The target is a transposase family protein from *Escherichia coli*, and the binder is a nanobody; residues are numbered sequentially along each chain.

Target sequence: MELKKLMEHISIIPDYRQAWKVEHKLSDILLLTICAVISGAEGWEDIEHFGETHLDYLKQYGDFENGIPVHDTIARVLS

Starting nanobody sequence, the first reference: DVQLVESGGGLVQPGGSLRLSCAASESISNVLFMAWYRQGPGEQRELVAVIFVFGFTHYADSVKGRFTISRDNAKNMVYLLMSNLRPEDTAVYYCNRLFGEPWGQGTQVTVSS

A model of the two together, with the target as the first chain:
């Protein structure tokens, strides 16, 4: 899977949240989630942990200057 | 709440095929990830396949190349086409949102001679 092509597809998904209120864009949360699931994540906490342990890699493709979203945020946005 | 009803399971010989269906009670067009899981006897439920709203898919290694997940948002359906079935695929199969709850009753797939 080419992450650049993936980002092209997920960047056009509308984010219903108000941009000034969010620390993490929908596209960044989706990038994190897809990468984590491919790597075997089994729950929302696994996705958060995956993000923390692969932060430098994820930063190459998404904006994680504010770190990794907590699992409750990931679940709320993607549920 | 979206209710999900699985169907299409049954008894099949090794090497056979089945197509599982998942009917949603409400629109799934805005559900970003839909998934199939399975739980064998005495085992924990495991992710089998996931499909993203734009068609990206991911499969567990044990089923890669044999199973195909698809979704039809207009019909509120998710499908799992299972080919070249093995006894190890025997399980109750569940449809859900990725890491979602609650679980439906599932549909039993039994692969046996």
């Amino acid at each position: 899977m080419e992450l650049k092509k993936l980002m092209e597809h997920i960047s056009i998904i509308p984010d219903y949240r108000q941009a000034w209120k969010v620390e993490h864009k929908l596209s960044d949360i989706l990038l994190l989630t897809i990468c984590a699931v491919i790597s075997g994540a089994e729950g929302w906490e696994d996705i958060e942990h995956f993000g923390e342990t692969h932060l430098d890699y994820l930063k190459q493709y998404g904006d994680f200057e504010n770190g990794i979203p907590v699992h409750d945020t990931i679940a709320r946005v993607l549920s | 709440d979206v209710q999900l009803v699985e169907s299409g399971g049954g008894l099949v010989q090794p090497g056979g095929s089945l197509r599982l269906s998942c009917a949603a009670s409400e629109s799934i067009s805005n559900v970003l990830f839909m998934a199939w899981y399975r739980q064998g006897p005495g085992e924990q439920r495991e992710l089998v396949a996931v499909i993203f709203v734009f068609g990206f898919t991911h499969y567990a290694d044990s089923v890669k190349g044999r199973f195909t997940i698809s979704r039809d948002n207009a019909k509120n359906m998710v499908y799992l086409l299972m080919s070249n079935l093995r006894p190890e695929d025997t399980a109750v199969y569940y449809c859900n949102r990725l890491f979602g709850e609650p679980w439906g009753q599932g549909t039993q797939v039994t692969v046996s001679s």

Every structure and outcome reported here is computed, not measured: each effect comes from comparing how a structure prediction model rates the interface with and without the change.

## Mutant 1: F54Y

Here the swap F54Y, in CDR2, is examined. Binding to the target is predicted to be enhanced by it, and the mutant becomes the reference. Phe54 rests against the target's Ile13, a loop residue, and Tyr54 keeps that contact without adding another. The contacts therefore do not explain the gain. Tyrosine retains the aromatic ring and adds a polar hydroxyl, which may suit a partly exposed site.

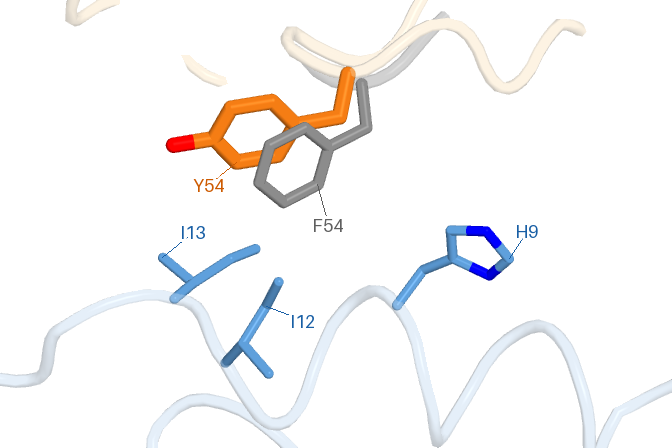
F54Y, with the old side chain in gray, the new one in orange and target residues His9, Ile12 and Ile13 in blue. The close-ups each come from a single predicted structure, whose polar contacts are dashed; a bond that most other predictions lack is treated as absent in the text.

## Mutant 2: L98F

Mutant L98F, in CDR3, against the reference: predicted much worse, so the reference stands. Leu98 makes only light contact with the target's Thr33, Val37 and Trp44. With Phe98 the model no longer settles on a reliable placement of the nanobody, so there are no new contacts to interpret. The larger ring may be hard to accommodate here, though this is only an inference from size.

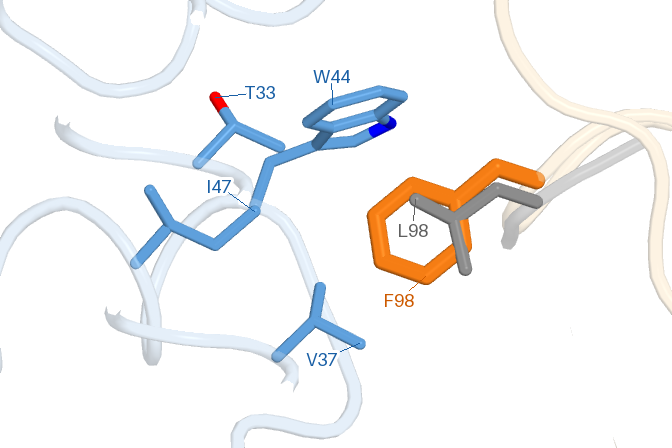
L98F, shown with target residues Thr33, Val37, Trp44 and Ile47.

## Mutant 3: L32Y

The swap L32Y, in CDR1, is predicted to render the binder more potent than the reference, and it is carried forward. Leu32 has slight contact with the target's Leu30 and Leu78. Tyr32 sits firmly against both and also reaches Leu26. A likely reason is that the broad aromatic ring covers more of this greasy patch than leucine does.

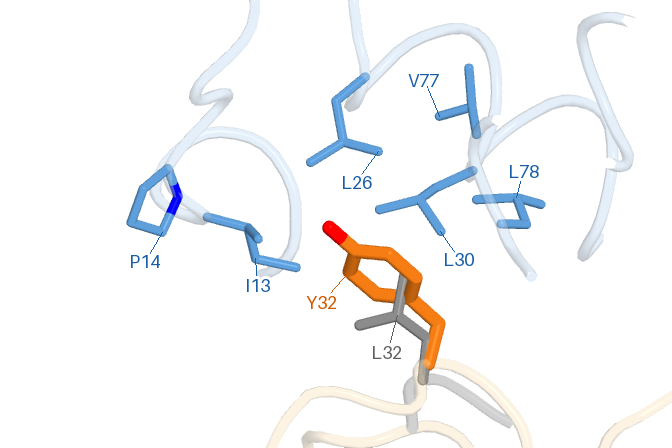
L32Y, shown with target residues Ile13, Pro14, Leu26, Leu30, Val77 and Leu78.

## Mutant 4: F99V

Outcome of F99V, in CDR3: the model predicts a strongly destabilized complex, and the reference is kept. Phe99 lies against the target's Glu42, Gly43, Trp44 and Ile47. Val99 loses Glu42, and the whole nanobody shifts on the target. Phe33 lets go of Thr33, while Phe56 trades Ile34 and Ile38 for Leu6. Tyr32 gains Ile13 and the binder's Leu47 gains Ile38, but these do not make up the loss. Valine is probably too small, and lacks the ring, to hold this site.

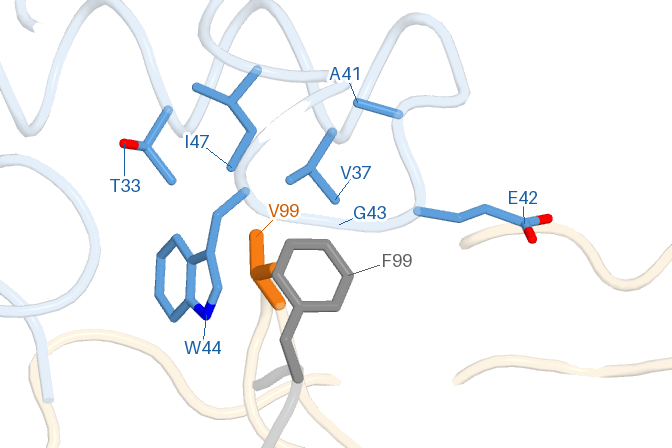
F99V, shown with target residues Thr33, Val37, Ala41, Glu42, Gly43, Trp44 and Ile47.

## Mutant 5: Y54I

Predicted binding after Y54I, in CDR2, is tentatively unchanged, and the reference stays. Tyr54 touches the target's Ile13; Ile54 touches Ile13 and His9. Isoleucine gives up the ring and the hydroxyl but remains hydrophobic, which appears to be enough beside Ile13. The extra contact with His9 brings no visible benefit.

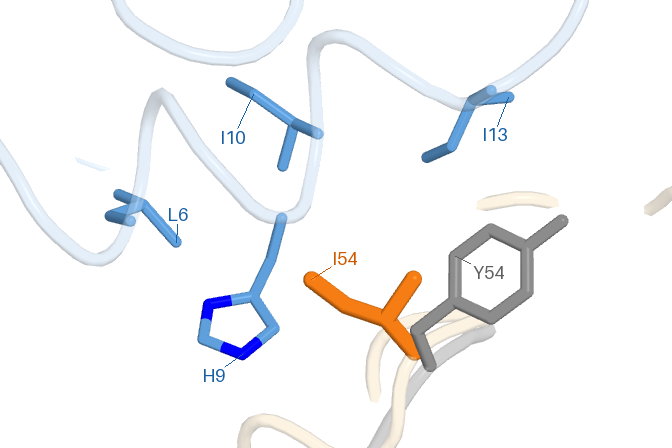
Y54I, shown with target residues Leu6, His9, Ile10 and Ile13.

## Mutant 6: F52W

Here the swap F52W, in CDR2, is examined. Binding is predicted to be diminished by it, and the reference is retained. Phe52 contacts the target's Ile10, Ile13 and Leu30. Trp52 keeps the two isoleucines, loses Leu30 and picks up Leu6 and Ile34. The contact list grows while the prediction falls, so the contacts alone do not account for the result. The extra bulk of tryptophan may fit poorly.

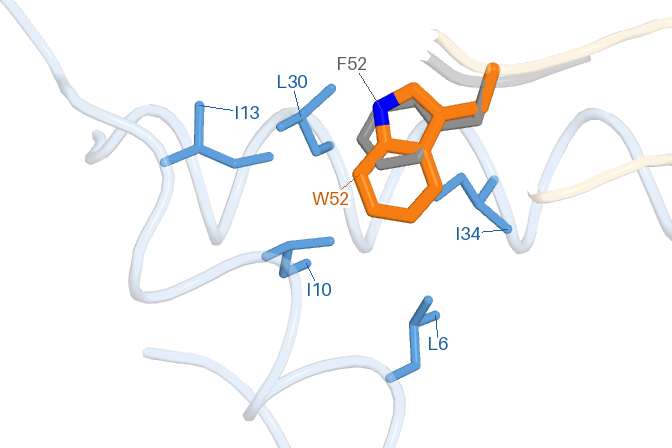
F52W, shown with target residues Leu6, Ile10, Ile13, Leu30 and Ile34.

## Mutant 7: F33Y

Mutant F33Y, in CDR1, against the reference: predicted much worse, and not carried forward. Phe33 is surrounded by the target's Leu30, Thr33 and Ile34. Tyr33 keeps all three, adds Leu78 and forms a side-chain hydrogen bond to the backbone of Leu30, while Phe56 loses Ile34. The likely cost is placing a polar hydroxyl in a mostly hydrophobic setting, which the new hydrogen bond does not seem to repay.

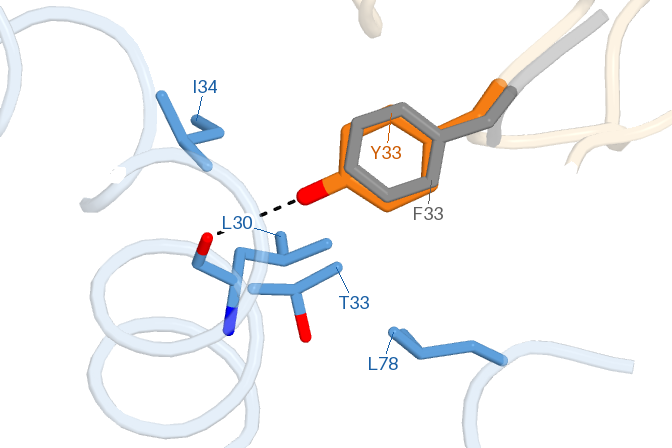
F33Y, shown with target residues Leu30, Thr33, Ile34 and Leu78.

## Mutant 8: F56M

The swap F56M, in CDR2, is predicted to leave the binder about as potent as the reference, which stays in place. Phe56 lies against the target's Ile34 and Ile38, whereas Met56 turns up beside Leu6 instead. Both side chains are large and hydrophobic, and the target offers hydrophobic residues in either place, which may be why the exchange is neutral.

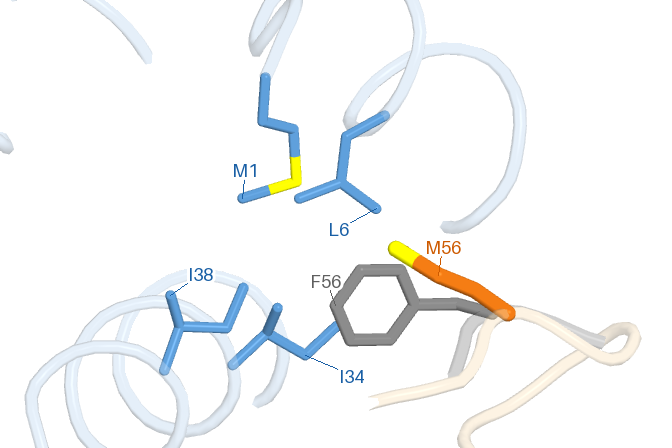
F56M, shown with target residues Met1, Leu6, Ile34 and Ile38.

## Mutant 9: F99Y

Outcome of F99Y, in CDR3: the complex is predicted to be essentially unchanged, and the reference is kept. Tyr99 preserves every contact of Phe99, with the target's Glu42, Gly43, Trp44 and Ile47, and adds a side-chain hydrogen bond to the backbone of Ala41. The ring is retained, which plausibly preserves binding; the added bond gives no clear gain.

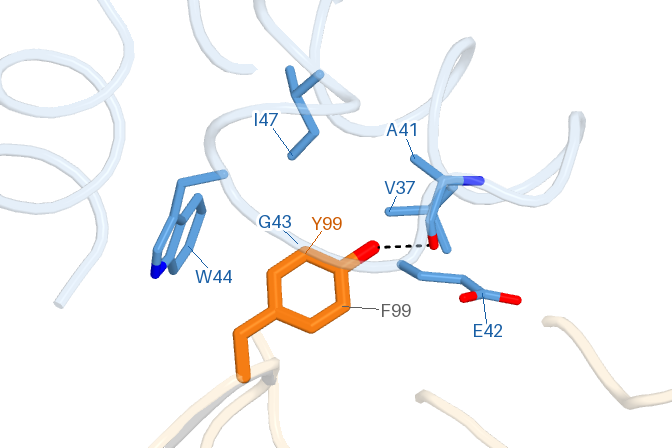
F99Y, shown with target residues Val37, Ala41, Glu42, Gly43, Trp44 and Ile47.

## Mutant 10: F33E

Predicted binding after F33E, in CDR1, is greatly reduced, and the reference stands. Phe33 sits against the target's Leu30, Thr33 and Ile34. With Glu33 the model finds no dependable arrangement of the two proteins, so no replacement contacts can be read. A negative charge is a poor match for the leucine and isoleucine here, which is the probable reason.

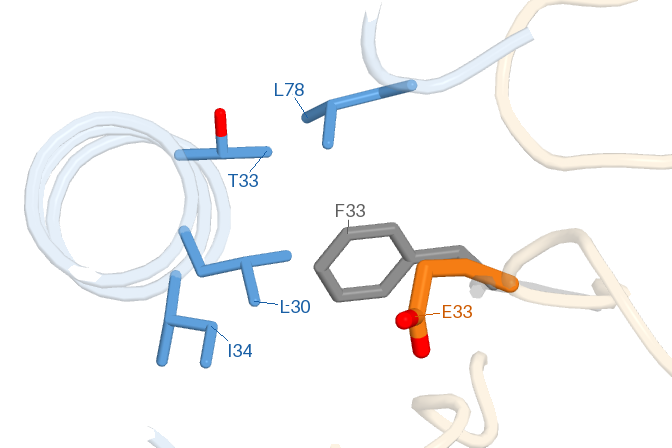
F33E, laid onto the earlier design's pose, with target residues Leu30, Thr33, Ile34 and Leu78.

## Mutant 11: F33L

Here the swap F33L, in CDR1, is examined. Binding is predicted to be diminished by it, and the reference does not change. Leu33 abandons the target's Leu30, Thr33 and Ile34 and touches only Leu78; the neighbouring Tyr32 also loses Leu30. Leucine is hydrophobic but lacks phenylalanine's flat ring, so hydrophobicity alone appears insufficient at this position.

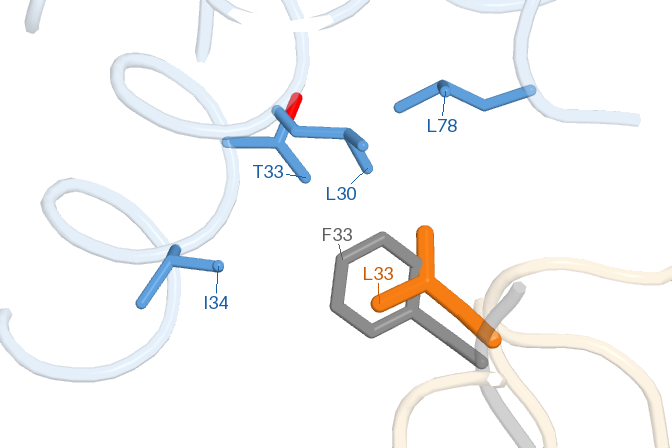
F33L, shown with target residues Leu30, Thr33, Ile34 and Leu78.

## Mutant 12: F99Q

Mutant F99Q, in CDR3, against the reference: predicted much worse, and set aside. Gln99 stays near the target's Glu42, Gly43 and Trp44 and forms a side-chain hydrogen bond to the backbone of Glu42, but it loses Ile47. Replacing an aromatic ring with a polar amide probably weakens the hydrophobic contact, and one hydrogen bond does not appear to compensate.

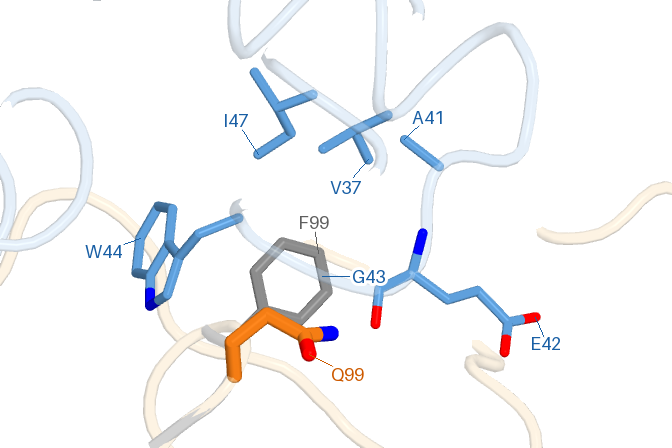
F99Q, shown with target residues Val37, Ala41, Glu42, Gly43, Trp44 and Ile47.

## Mutant 13: Y32R

The swap Y32R, in CDR1, is predicted to render the binder less potent than the reference, which is kept. Tyr32 spans the target's Leu26, Leu30 and Leu78; Arg32 holds on to Leu78 alone. The three leucines offer nothing for a positive charge to pair with, which likely explains the loss.

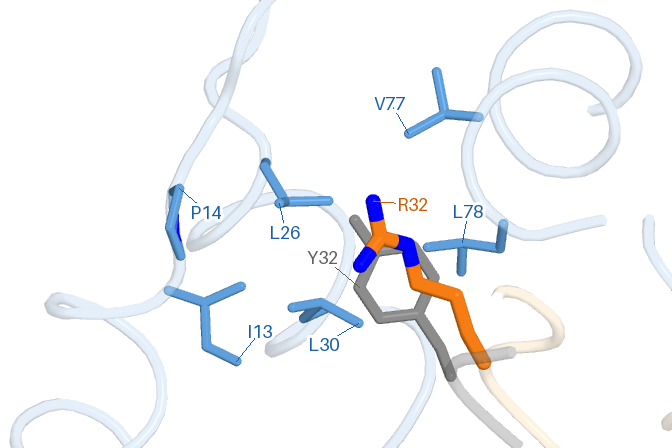
Y32R, shown with target residues Ile13, Pro14, Leu26, Leu30, Val77 and Leu78.

## Mutant 14: F52I

Outcome of F52I, in CDR2: the complex is predicted to be about as stable as before, and the reference remains. Phe52 contacts the target's Ile10, Ile13 and Leu30, while Ile52 touches only Ile34. Losing three contacts for one at little predicted cost suggests that the phenylalanine contributes less here than its contacts imply.

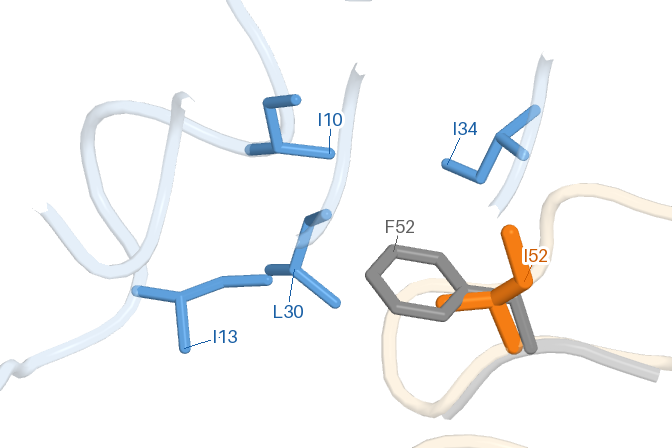
F52I, shown with target residues Ile10, Ile13, Leu30 and Ile34.

## Mutant 15: F52G

Predicted binding after F52G, in CDR2, is improved, and this mutant becomes the reference. Gly52 has no lasting contact with the target, so Phe52's contacts with Ile10, Ile13 and Leu30 vanish. Its neighbours gain instead: Val53 meets Ile13, Tyr54 forms a hydrogen bond with His9, and His58 reaches Val37. Removing the bulky side chain may give the rest of the loop room to settle closer.

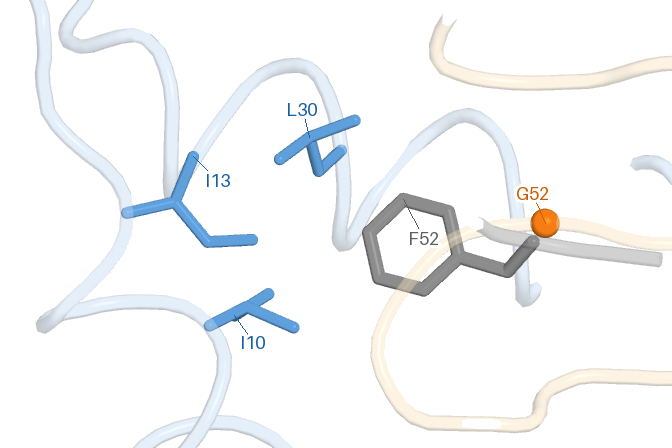
F52G, shown with target residues Ile10, Ile13 and Leu30.

## Mutant 16: L98F

Here the swap L98F, in CDR3, is examined again, now alongside Gly52. Binding is predicted to be strongly diminished by it, and the reference stands. This time the model does place the nanobody, with Phe98 against the target's Val37 and Trp44. However, Phe99 loses Ile47, and Tyr54 exchanges its bond to the His9 side chain for one to the His9 backbone while gaining Ile10 and Ile13. The larger side chain possibly disturbs its neighbour Phe99.

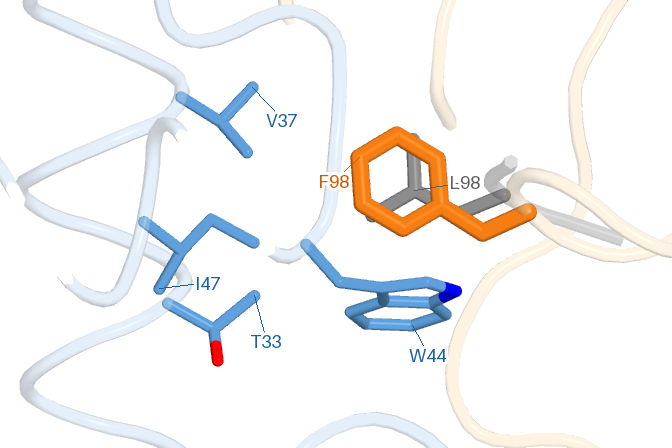
L98F in the Gly52 background, shown with target residues Thr33, Val37, Trp44 and Ile47.

## Mutant 17: Y54F

Mutant Y54F, in CDR2, against the reference: predicted equivalent, so the reference is unchanged. Tyr54 touches the target's His9 and hydrogen-bonds to it. Phe54 lacks the hydroxyl and keeps no steady contact with the target. That the prediction barely moves suggests the hydrogen bond adds little in this background.

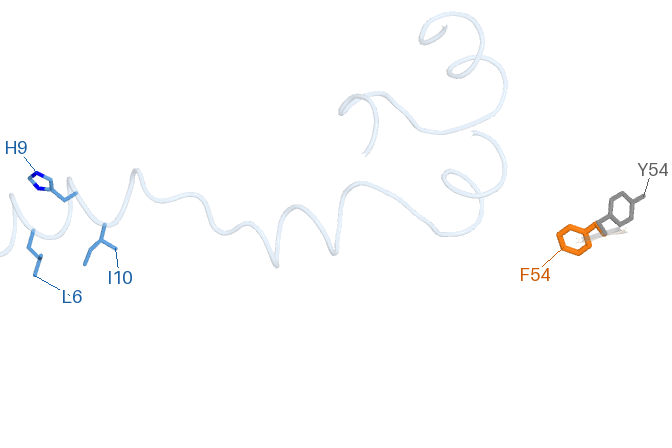
Y54F, shown with target residues Leu6, His9 and Ile10.

## Mutant 18: F33Y

The swap F33Y, in CDR1, returns in the Gly52 background and is predicted to render the binder far less potent than the reference, which is kept. Phe33 now contacts the target's Leu30, Thr33, Ile34 and Leu78. Tyr33 keeps all four and adds a side-chain hydrogen bond to the Leu30 backbone, while Tyr54 loses its bond to His9. As before, the buried hydroxyl is the likelier liability.

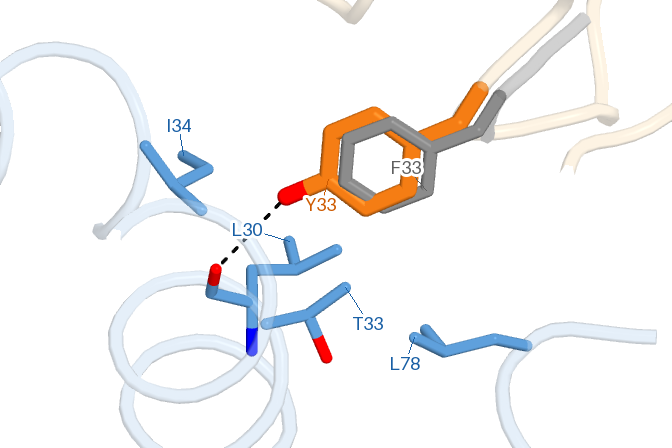
F33Y in the Gly52 background, shown with target residues Leu30, Thr33, Ile34 and Leu78.

## Mutant 19: F33I

Outcome of F33I, in CDR1: the complex is predicted to be severely destabilized, and the reference is retained. Ile33 keeps only the target's Leu30, losing Thr33, Ile34 and Leu78. Tyr54 gains Ile13 but gives up its hydrogen bond to His9. Isoleucine is hydrophobic yet has no ring, and it probably cannot cover the surface that phenylalanine does.

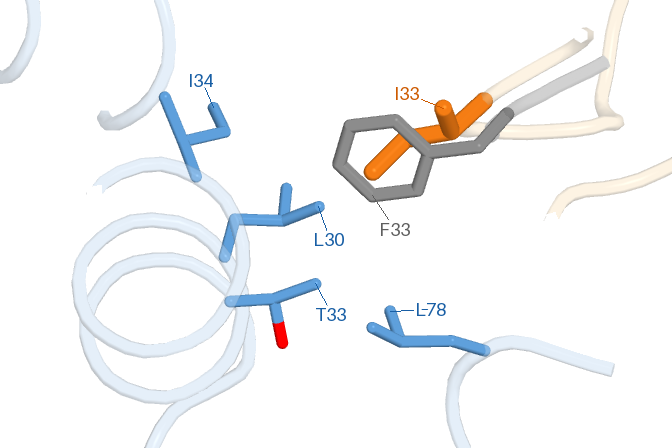
F33I, shown with target residues Leu30, Thr33, Ile34 and Leu78.

## Final design

The overall best is the reference carrying F54Y + L32Y + F52G, predicted to bind far better than the starting nanobody, in a confidently modelled interface.

Final nanobody sequence: DVQLVESGGGLVQPGGSLRLSCAASESISNVYFMAWYRQGPGEQRELVAVIGVYGFTHYADSVKGRFTISRDNAKNMVYLLMSNLRPEDTAVYYCNRLFGEPWGQGTQVTVSS

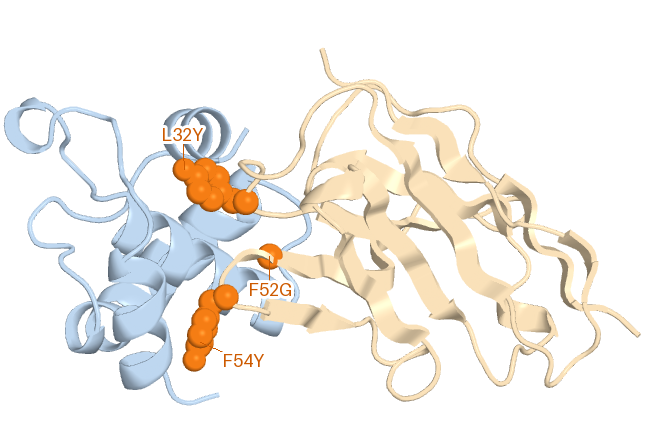
The whole final complex, with the target in pale blue, the nanobody in pale orange and the side chains that differ from the start as orange spheres.

## What this target wants from a binder

The predictions favor a hydrophobic, largely aromatic surface set against the target's helices. Position 33 is the strictest: phenylalanine outranks tyrosine, leucine, isoleucine and glutamate beside Leu30, Thr33, Ile34 and Leu78, so both an added hydroxyl and a lost ring are best avoided. Position 99 needs an aromatic ring against Glu42, Gly43, Trp44 and Ile47; phenylalanine and tyrosine are equivalent, while valine and glutamine fail badly. At position 32, tyrosine suits the leucines at 26, 30 and 78 better than leucine or arginine.

CDR2 is more tolerant. Position 52 favors glycine, with isoleucine matching phenylalanine and tryptophan falling behind, so bulk there is unhelpful. Position 54 accepts tyrosine, phenylalanine or isoleucine, depending on background: tyrosine gains over phenylalanine beside Phe52, but not clearly beside Gly52. Position 56 takes phenylalanine or methionine near Ile34 and Ile38. Leu98 should stay, since phenylalanine there is strongly disfavored in both backgrounds tried. Val53 and His58 also touch the target in the final model, but neither is varied, so their importance remains open.

Two cautions follow. A new hydrogen bond does not rescue a poorly suited side chain at positions 33 or 99, and a longer contact list does not guarantee a better prediction, as tryptophan at position 52 shows. Whether any of these nanobodies binds in reality is unknown.